# Side-chain swaps in a minibinder against a bacterial ABM domain-containing protein

Target sequence: MSIWVILKSQVKSEKYDDLMGFLEKNLPRVRSFPGCFGVSVQRSSDDRTMLFQERWLSRSHHESYLESISQNGVMEALAGFLEKPPEILYLEDVDI

Starting binder sequence: DEEIVEKMAAKTIKEVNASSAKTVPVKFNIKDYGLSPKEKDRIELIAYALHKLLKAKLGNVYVSVVAERDAEDGDPHIYIEIQRQ

Backbone model:
């Protein structure tokens, strides 16, 4: 039923701390969007790669979230911290 | 599963109303509601319905709902966190 949504982001030089402040304010919003079953965040040791591991009820629910933030300015604000748009993977569990 | 969702929502709202904390955690062991760990899809649909109901009833809050196994006992739980905006 639910799926993994993985976002891999490249953080602009010297923007890591600003991005952390942004995420502290905005991660509750993504976690509160219906269909989100969790968000965890990881970083590379040089602070240039940031990984978002998210669990969503479906791809459609995540796409609805993306549409919502494209209309309220959050997506544009996030983009200001990143070198390029995040890579997004939609992944299903493998039963092994 | 409307009855289960309503019971969980009522308990969550009661705990939120009884606390002045900015963040109120609530959890439910799904076995206490007669659910089996094998019913993963059913548990996730309950968690989704609960999420929507809490957002509708509480209004000006952030609602987080996660369905996963508890690290200590391995039983499936629904974890809720209500954060006042």
């Amino acid at each position: 039923m639910s799926i993994w949504v993985i976002l891999k982001s490249q953080v602009k030089s010297e923007k890591y701390d600003d991005l952390m402040g942004f995420l502290e304010k905005n991660l509750p919003r993504v976690r509160s969007f219906p269909g989100c079953f969790g968000v965890s965040v990881q970083r590379s040791s040089d602070d240039r790669t940031m990984l978002f591991q998210e669990r969503w009820l479906s791809r459609s629910h995540h796409e609805s979230y993306l549409e919502s933030i494209s209309q309220n300015g959050v997506m544009e604000a996030l983009a200001g911290f990143l070198e390029k748009p995040p890579e997004i993977l939609y992944l299903e569990d493998v039963d092994i | 599963d409307e009855e289960i969702v309503e019971k969980m929502a009522a308990k969550t709202i009661k705990e939120v109303n009884a606390s002045s904390a900015k963040t109120v955690p609530v959890k439910f062991n799904i076995k206490d509601y007669g659910l089996s760990p094998k019913e993963k899809d059913r548990i996730e649909l309950i968690a989704y319905a609960l999420h929507k109901l809490l957002k509708a009833k509480l209004g000006n809050v952030y609602v987080s709902v996660v369905a996963e196994r508890d690290a200590e006992d391995g039983d499936p739980h629904i974890y809720i966190e209500i954060q006042r905006q």

No experiment underlies this account, in which structures and binding outcomes alike are computed predictions.

## Helix 2 and the adjoining strand

Each candidate was compared with the template, the best design up to that point. The first combined L45G and K52L in the binder's helix 2, where L45 had rested against target M1 and K52 against target P34. It was predicted to bind less tightly and was set aside. L52 still met P34, but G45 made no lasting contact, and binder K40 lost its salt bridge to target D93. Glycine may have removed packing and weakened the helix, although the swaps were not separated.

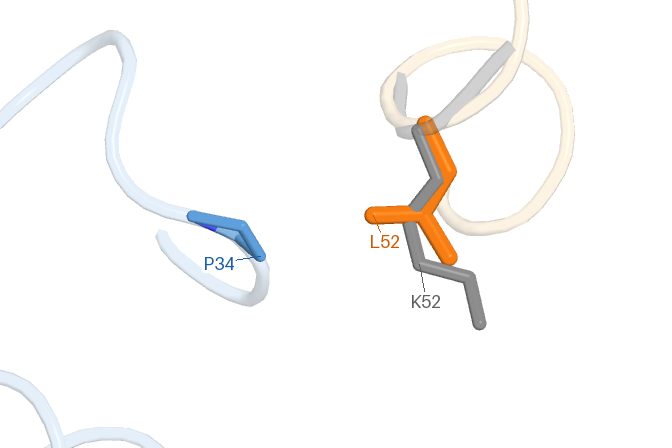
K52L beside target P34, with the old side chain in gray, the new one in orange and target residues in blue. Only one of the repeated predictions is pictured each time, with dashes for its possible hydrogen bonds; the text counts only contacts that most of the models share.

The next candidate paired K55Y in helix 2 with V65L in strand 2. K55 had hydrogen-bonded to target S32 and leaned on P34, while V65 had grazed target C36 and F37. The modelled grip was far weaker, and no reliable bound arrangement emerged. Either larger side chain might have fitted poorly.

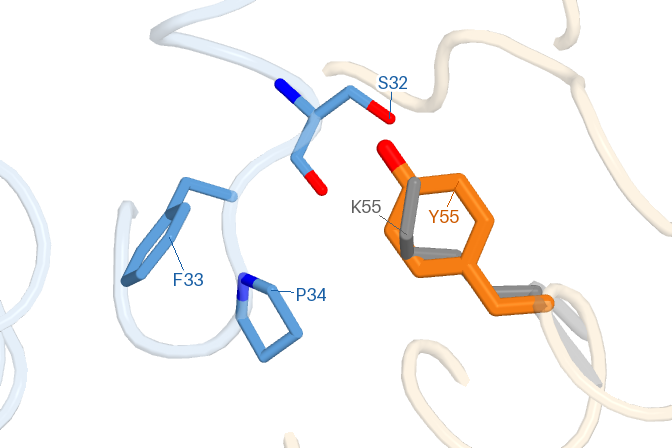
K55Y, laid onto the template's pose, with target S32, F33 and P34.

L45R and Y48E altered two helix residues together. L45 had touched target M1, and Y48 had lain against target P34, G35, L57 and H61, hydrogen-bonding to the histidine. The binder was expected to bind far less avidly and could not be placed with confidence. Substituting charges for a leucine and an aromatic ring probably disrupted a largely nonpolar contact.

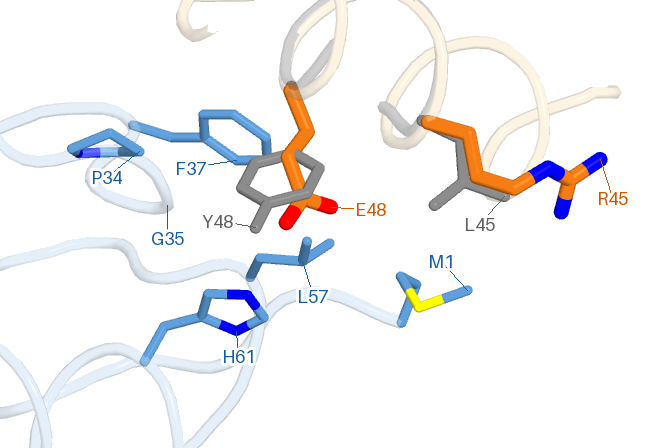
Y48E and L45R, laid onto the template's pose, with target M1, P34, G35, F37, L57 and H61.

V65I enlarged the strand residue that had only brushed target C36 and F37. Predicted binding improved, and this candidate became the template. I65 now rested on F37. Isoleucine probably supplied extra reach while retaining the β-branching that suits a strand.

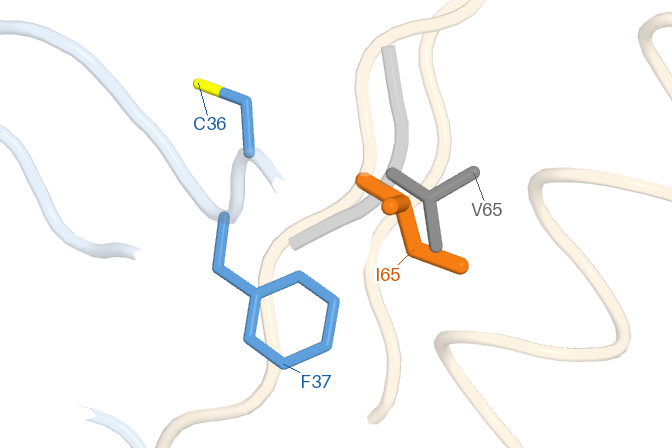
V65I with target C36 and F37.

E44P in helix 2 was combined with Y62F in strand 2. E44 had contacted target M1, S2 and F37, hydrogen-bonding to the side chain and backbone of S2, and Y62 had covered target P28, R29 and S32. The computed hold was much looser, with no credible complex. Proline cannot reproduce those hydrogen bonds and tends to distort helices, but the missing tyrosine hydroxyl may also have mattered.

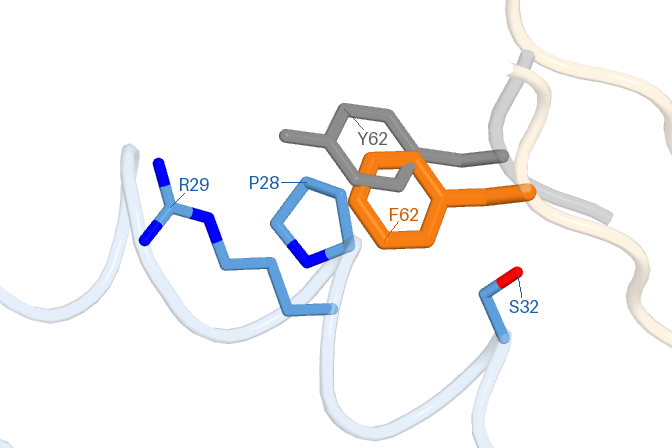
Y62F, laid onto the template's pose, with target P28, R29 and S32.

D41K reversed the charge of a helix residue lying against target M1. This variant was predicted to bind less tightly than the template. K41 scarcely reached M1, so lost packing may have been responsible, perhaps with repulsion from the target's amino terminus.

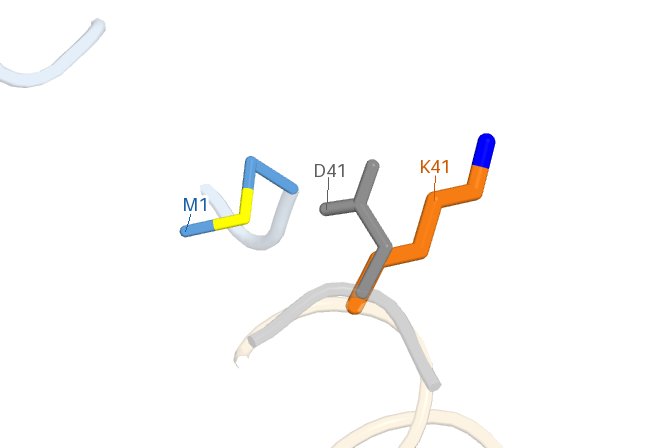
D41K with target M1.

## The target surface from P28 to G38

H51Q in helix 2 was tested with N60K in a binder loop. H51 had touched target S32 and hydrogen-bonded to its backbone, whereas N60 had no persistent partner. The modelled grip tightened, and both swaps entered the template. Q51 hydrogen-bonded to the target backbone at R31, F33, G35 and C36, although I65 slipped from F37. A flexible amide that both donates and accepts hydrogen bonds plausibly suited this loop. K60 stayed clear of the target, but a contribution from it could not be excluded.

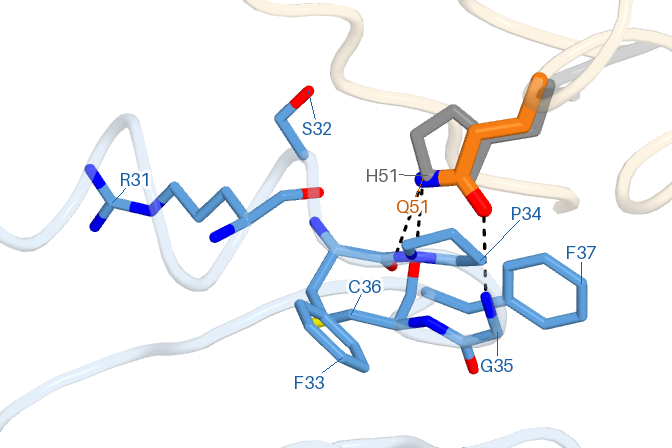
H51Q with target R31, S32, F33, P34, G35, C36 and F37.

Y62W enlarged the strand's aromatic ring over target P28, R29 and S32. The candidate was expected to bind much less avidly. W62 retained these neighbours, and Q51 lost its bond to target R31, changes that hardly explained so large a decline. The indole may have been the wrong shape for the site.

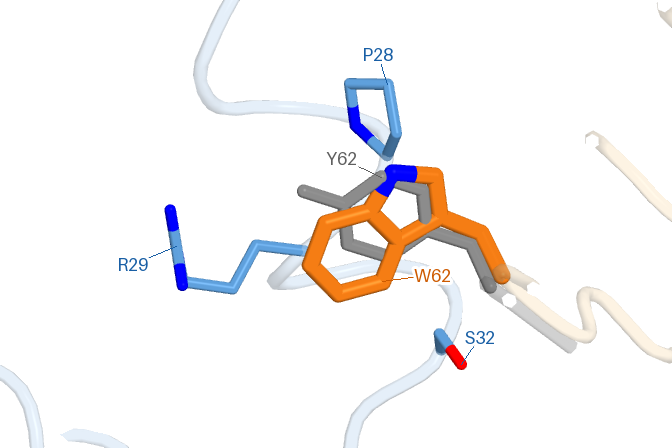
Y62W with target P28, R29 and S32.

V66R placed a long, charged side chain in strand 2, where valine had skimmed target F37 and G38. Predicted binding was essentially unchanged, and the template was retained. R66 only grazed F37, which suggested a peripheral position. Binder S64 gained contact with target R31 and I65 returned to F37, without evident benefit.

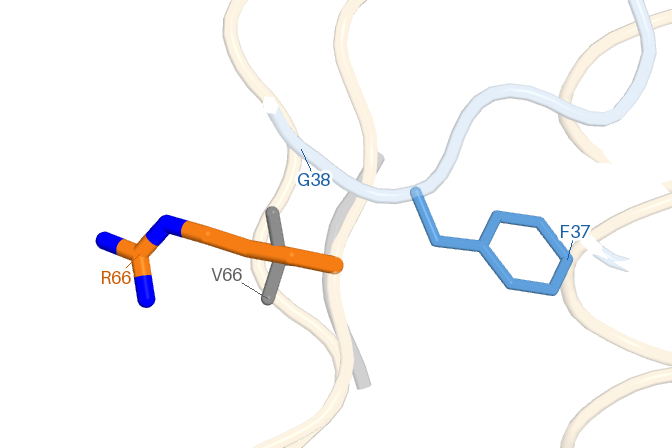
V66R with target F37 and G38.

Y62K was paired with Q83N in strand 3. Y62 had spanned target P28, R29 and S32, and Q83 had also touched P28. The computed hold loosened greatly, leaving no dependable pose. Losing the ring, bringing a positive charge near R29 and shortening the amide could each have contributed.

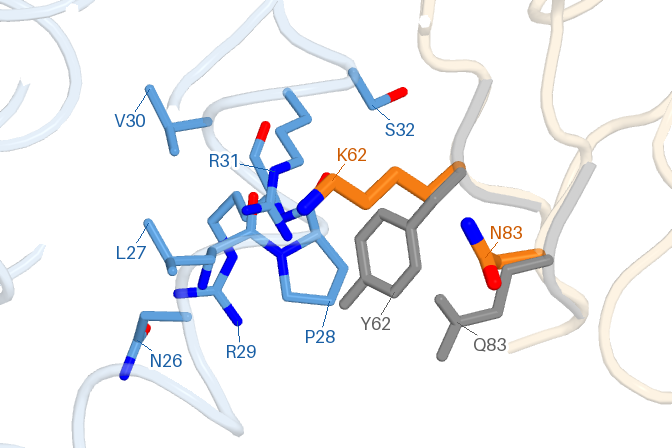
Y62K and Q83N, laid onto the template's pose, with target N26, L27, P28, R29, V30, R31 and S32.

K55L was then combined with V66R. K55 had hydrogen-bonded to target S32, and V66 had lightly touched F37 and G38. The candidate was predicted to bind more tightly, and both swaps were carried forward. L55 settled against target P34, while R66 remained marginal. The S64 and I65 contacts seen with V66R alone reappeared, and Q51 lost its bond to R31. Because V66R alone had made little difference, the gain probably came from leucine, whose nonpolar surface suits a proline ring.

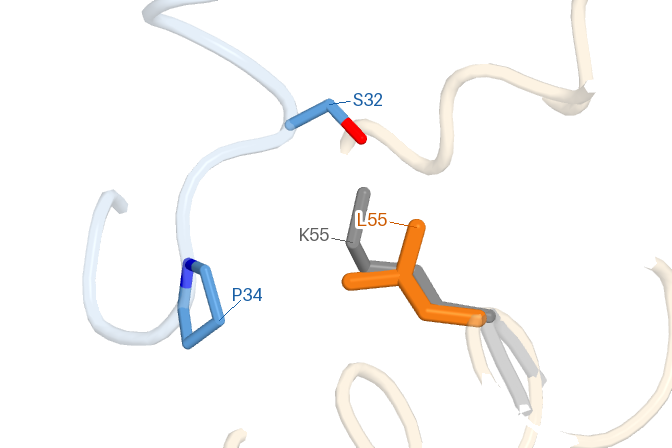
K55L with target S32 and P34.

R66K exchanged one positive side chain for another at the fringe of target F37. The modelled grip was about as tight as before, and R66 stayed in the template. Lysine likewise only skimmed F37, consistent with a tolerant position.

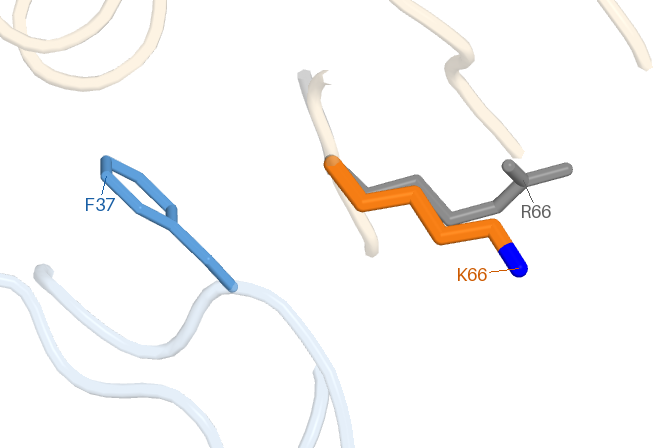
R66K with target F37.

## The binder's loops and the faces of helix 2 and strand 2

P76F altered a binder loop residue with no sustained target contact. The candidate was expected to bind much as before and was not adopted. F76 also remained away from the target, so its ring presumably had nothing there to pack against.

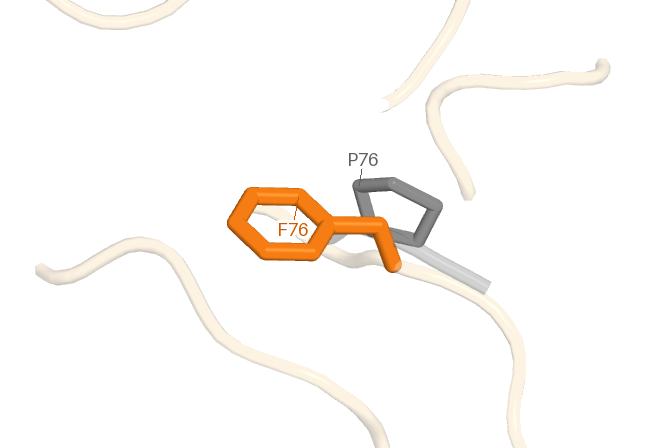
P76F, with no target residue close enough to be drawn.

Y48F and Y62E changed both interface tyrosines. Y48 had contacted target P34, G35, F37, L57 and H61, with a hydrogen bond to H61. Y62 had covered P28, R29 and S32, and in this template also hydrogen-bonded to R29. Predicted binding was severely impaired, and no trustworthy placement was found. The loss of a hydroxyl at position 48 could not be distinguished from the loss of a ring at position 62.

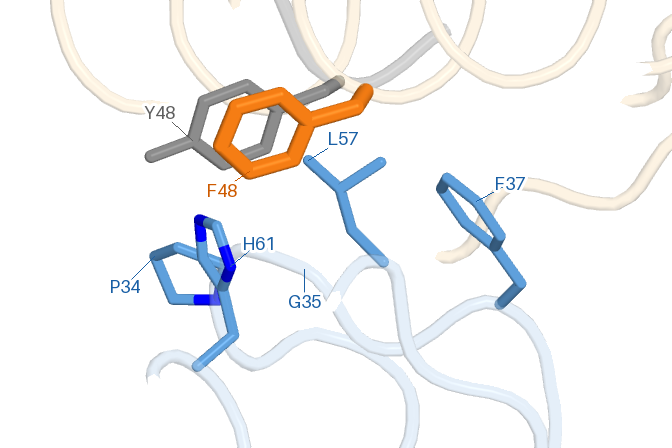
Y48F with target P34, G35, F37, L57 and H61.

Y62V, made alone, shortened the same residue over target P28, R29 and S32. The computed hold was far looser. V62 reached P28 and S32 but not R29, and binder Q83 and S64 parted from target P28 and R31, respectively. Valine was probably too small to span the patch. Together with the tryptophan result, this suggested a requirement for tyrosine's particular shape and polarity.

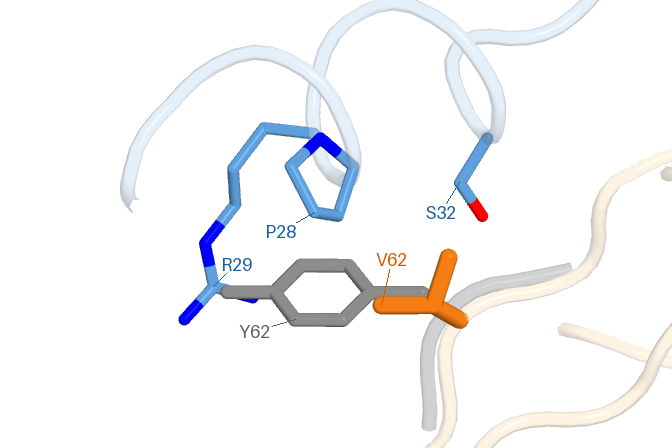
Y62V with target P28, R29 and S32.

A67P replaced a strand 2 alanine that had no consistent target contact. This variant was predicted to bind more tightly and became the template. P67 lay against target F37. Binder R69 formed a hydrogen bond to target S2 and took over from K40 both the salt bridge to D93 and the proximity to positively charged R55. Proline probably offered the aromatic ring a complementary surface, and its rigidity may have positioned the following loop.

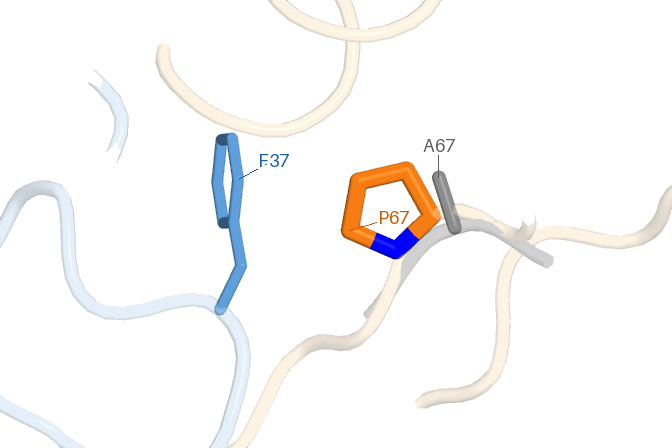
A67P with target F37.

## What the predictions favor

The best design carried H51Q, K55L, N60K, V65I, V66R and A67P. It was predicted to bind far better than the starting binder, with a confidently modelled interface.

Final binder sequence: DEEIVEKMAAKTIKEVNASSAKTVPVKFNIKDYGLSPKEKDRIELIAYALQKLLLAKLGKVYVSIRPERDAEDGDPHIYIEIQRQ

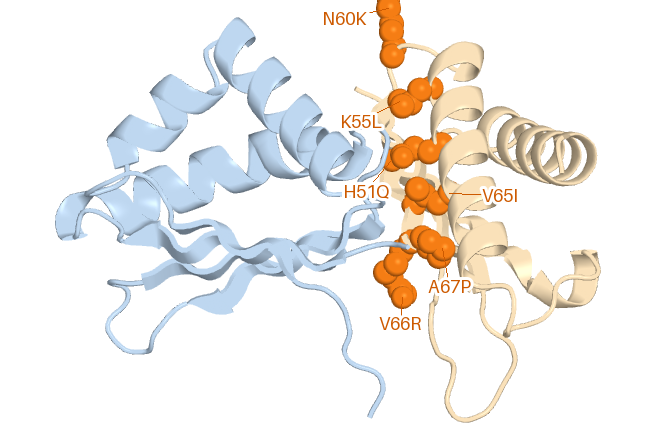
The final complex, with the target in pale blue, the binder in pale orange and side chains that differ from the start as orange spheres.

The predictions favored nonpolar packing around two target rings, with binder L55 on P34 and binder I65 and P67 joining A47 on F37. Between them, the target's loop backbone appeared to suit an amide, as binder Q51 hydrogen-bonded to F33 and G35 in the final model. Binder Y48 lay across target P34, G35, L57 and H61, and Y62 covered P28, R29 and S32, beside a backbone hydrogen bond from V63 to S32. At the target's amino terminus, the models retained acidic D41 and E44 and nonpolar L45, while binder R69 paired with target D93.

The clearest changes to avoid were tryptophan or valine at binder position 62 and lysine at position 41. Replacing E44, L45 or Y48 also accompanied weaker predicted binding, though only in paired swaps. Positions 66 and 76 tolerated the substitutions tried, but offered no predicted gain on their own.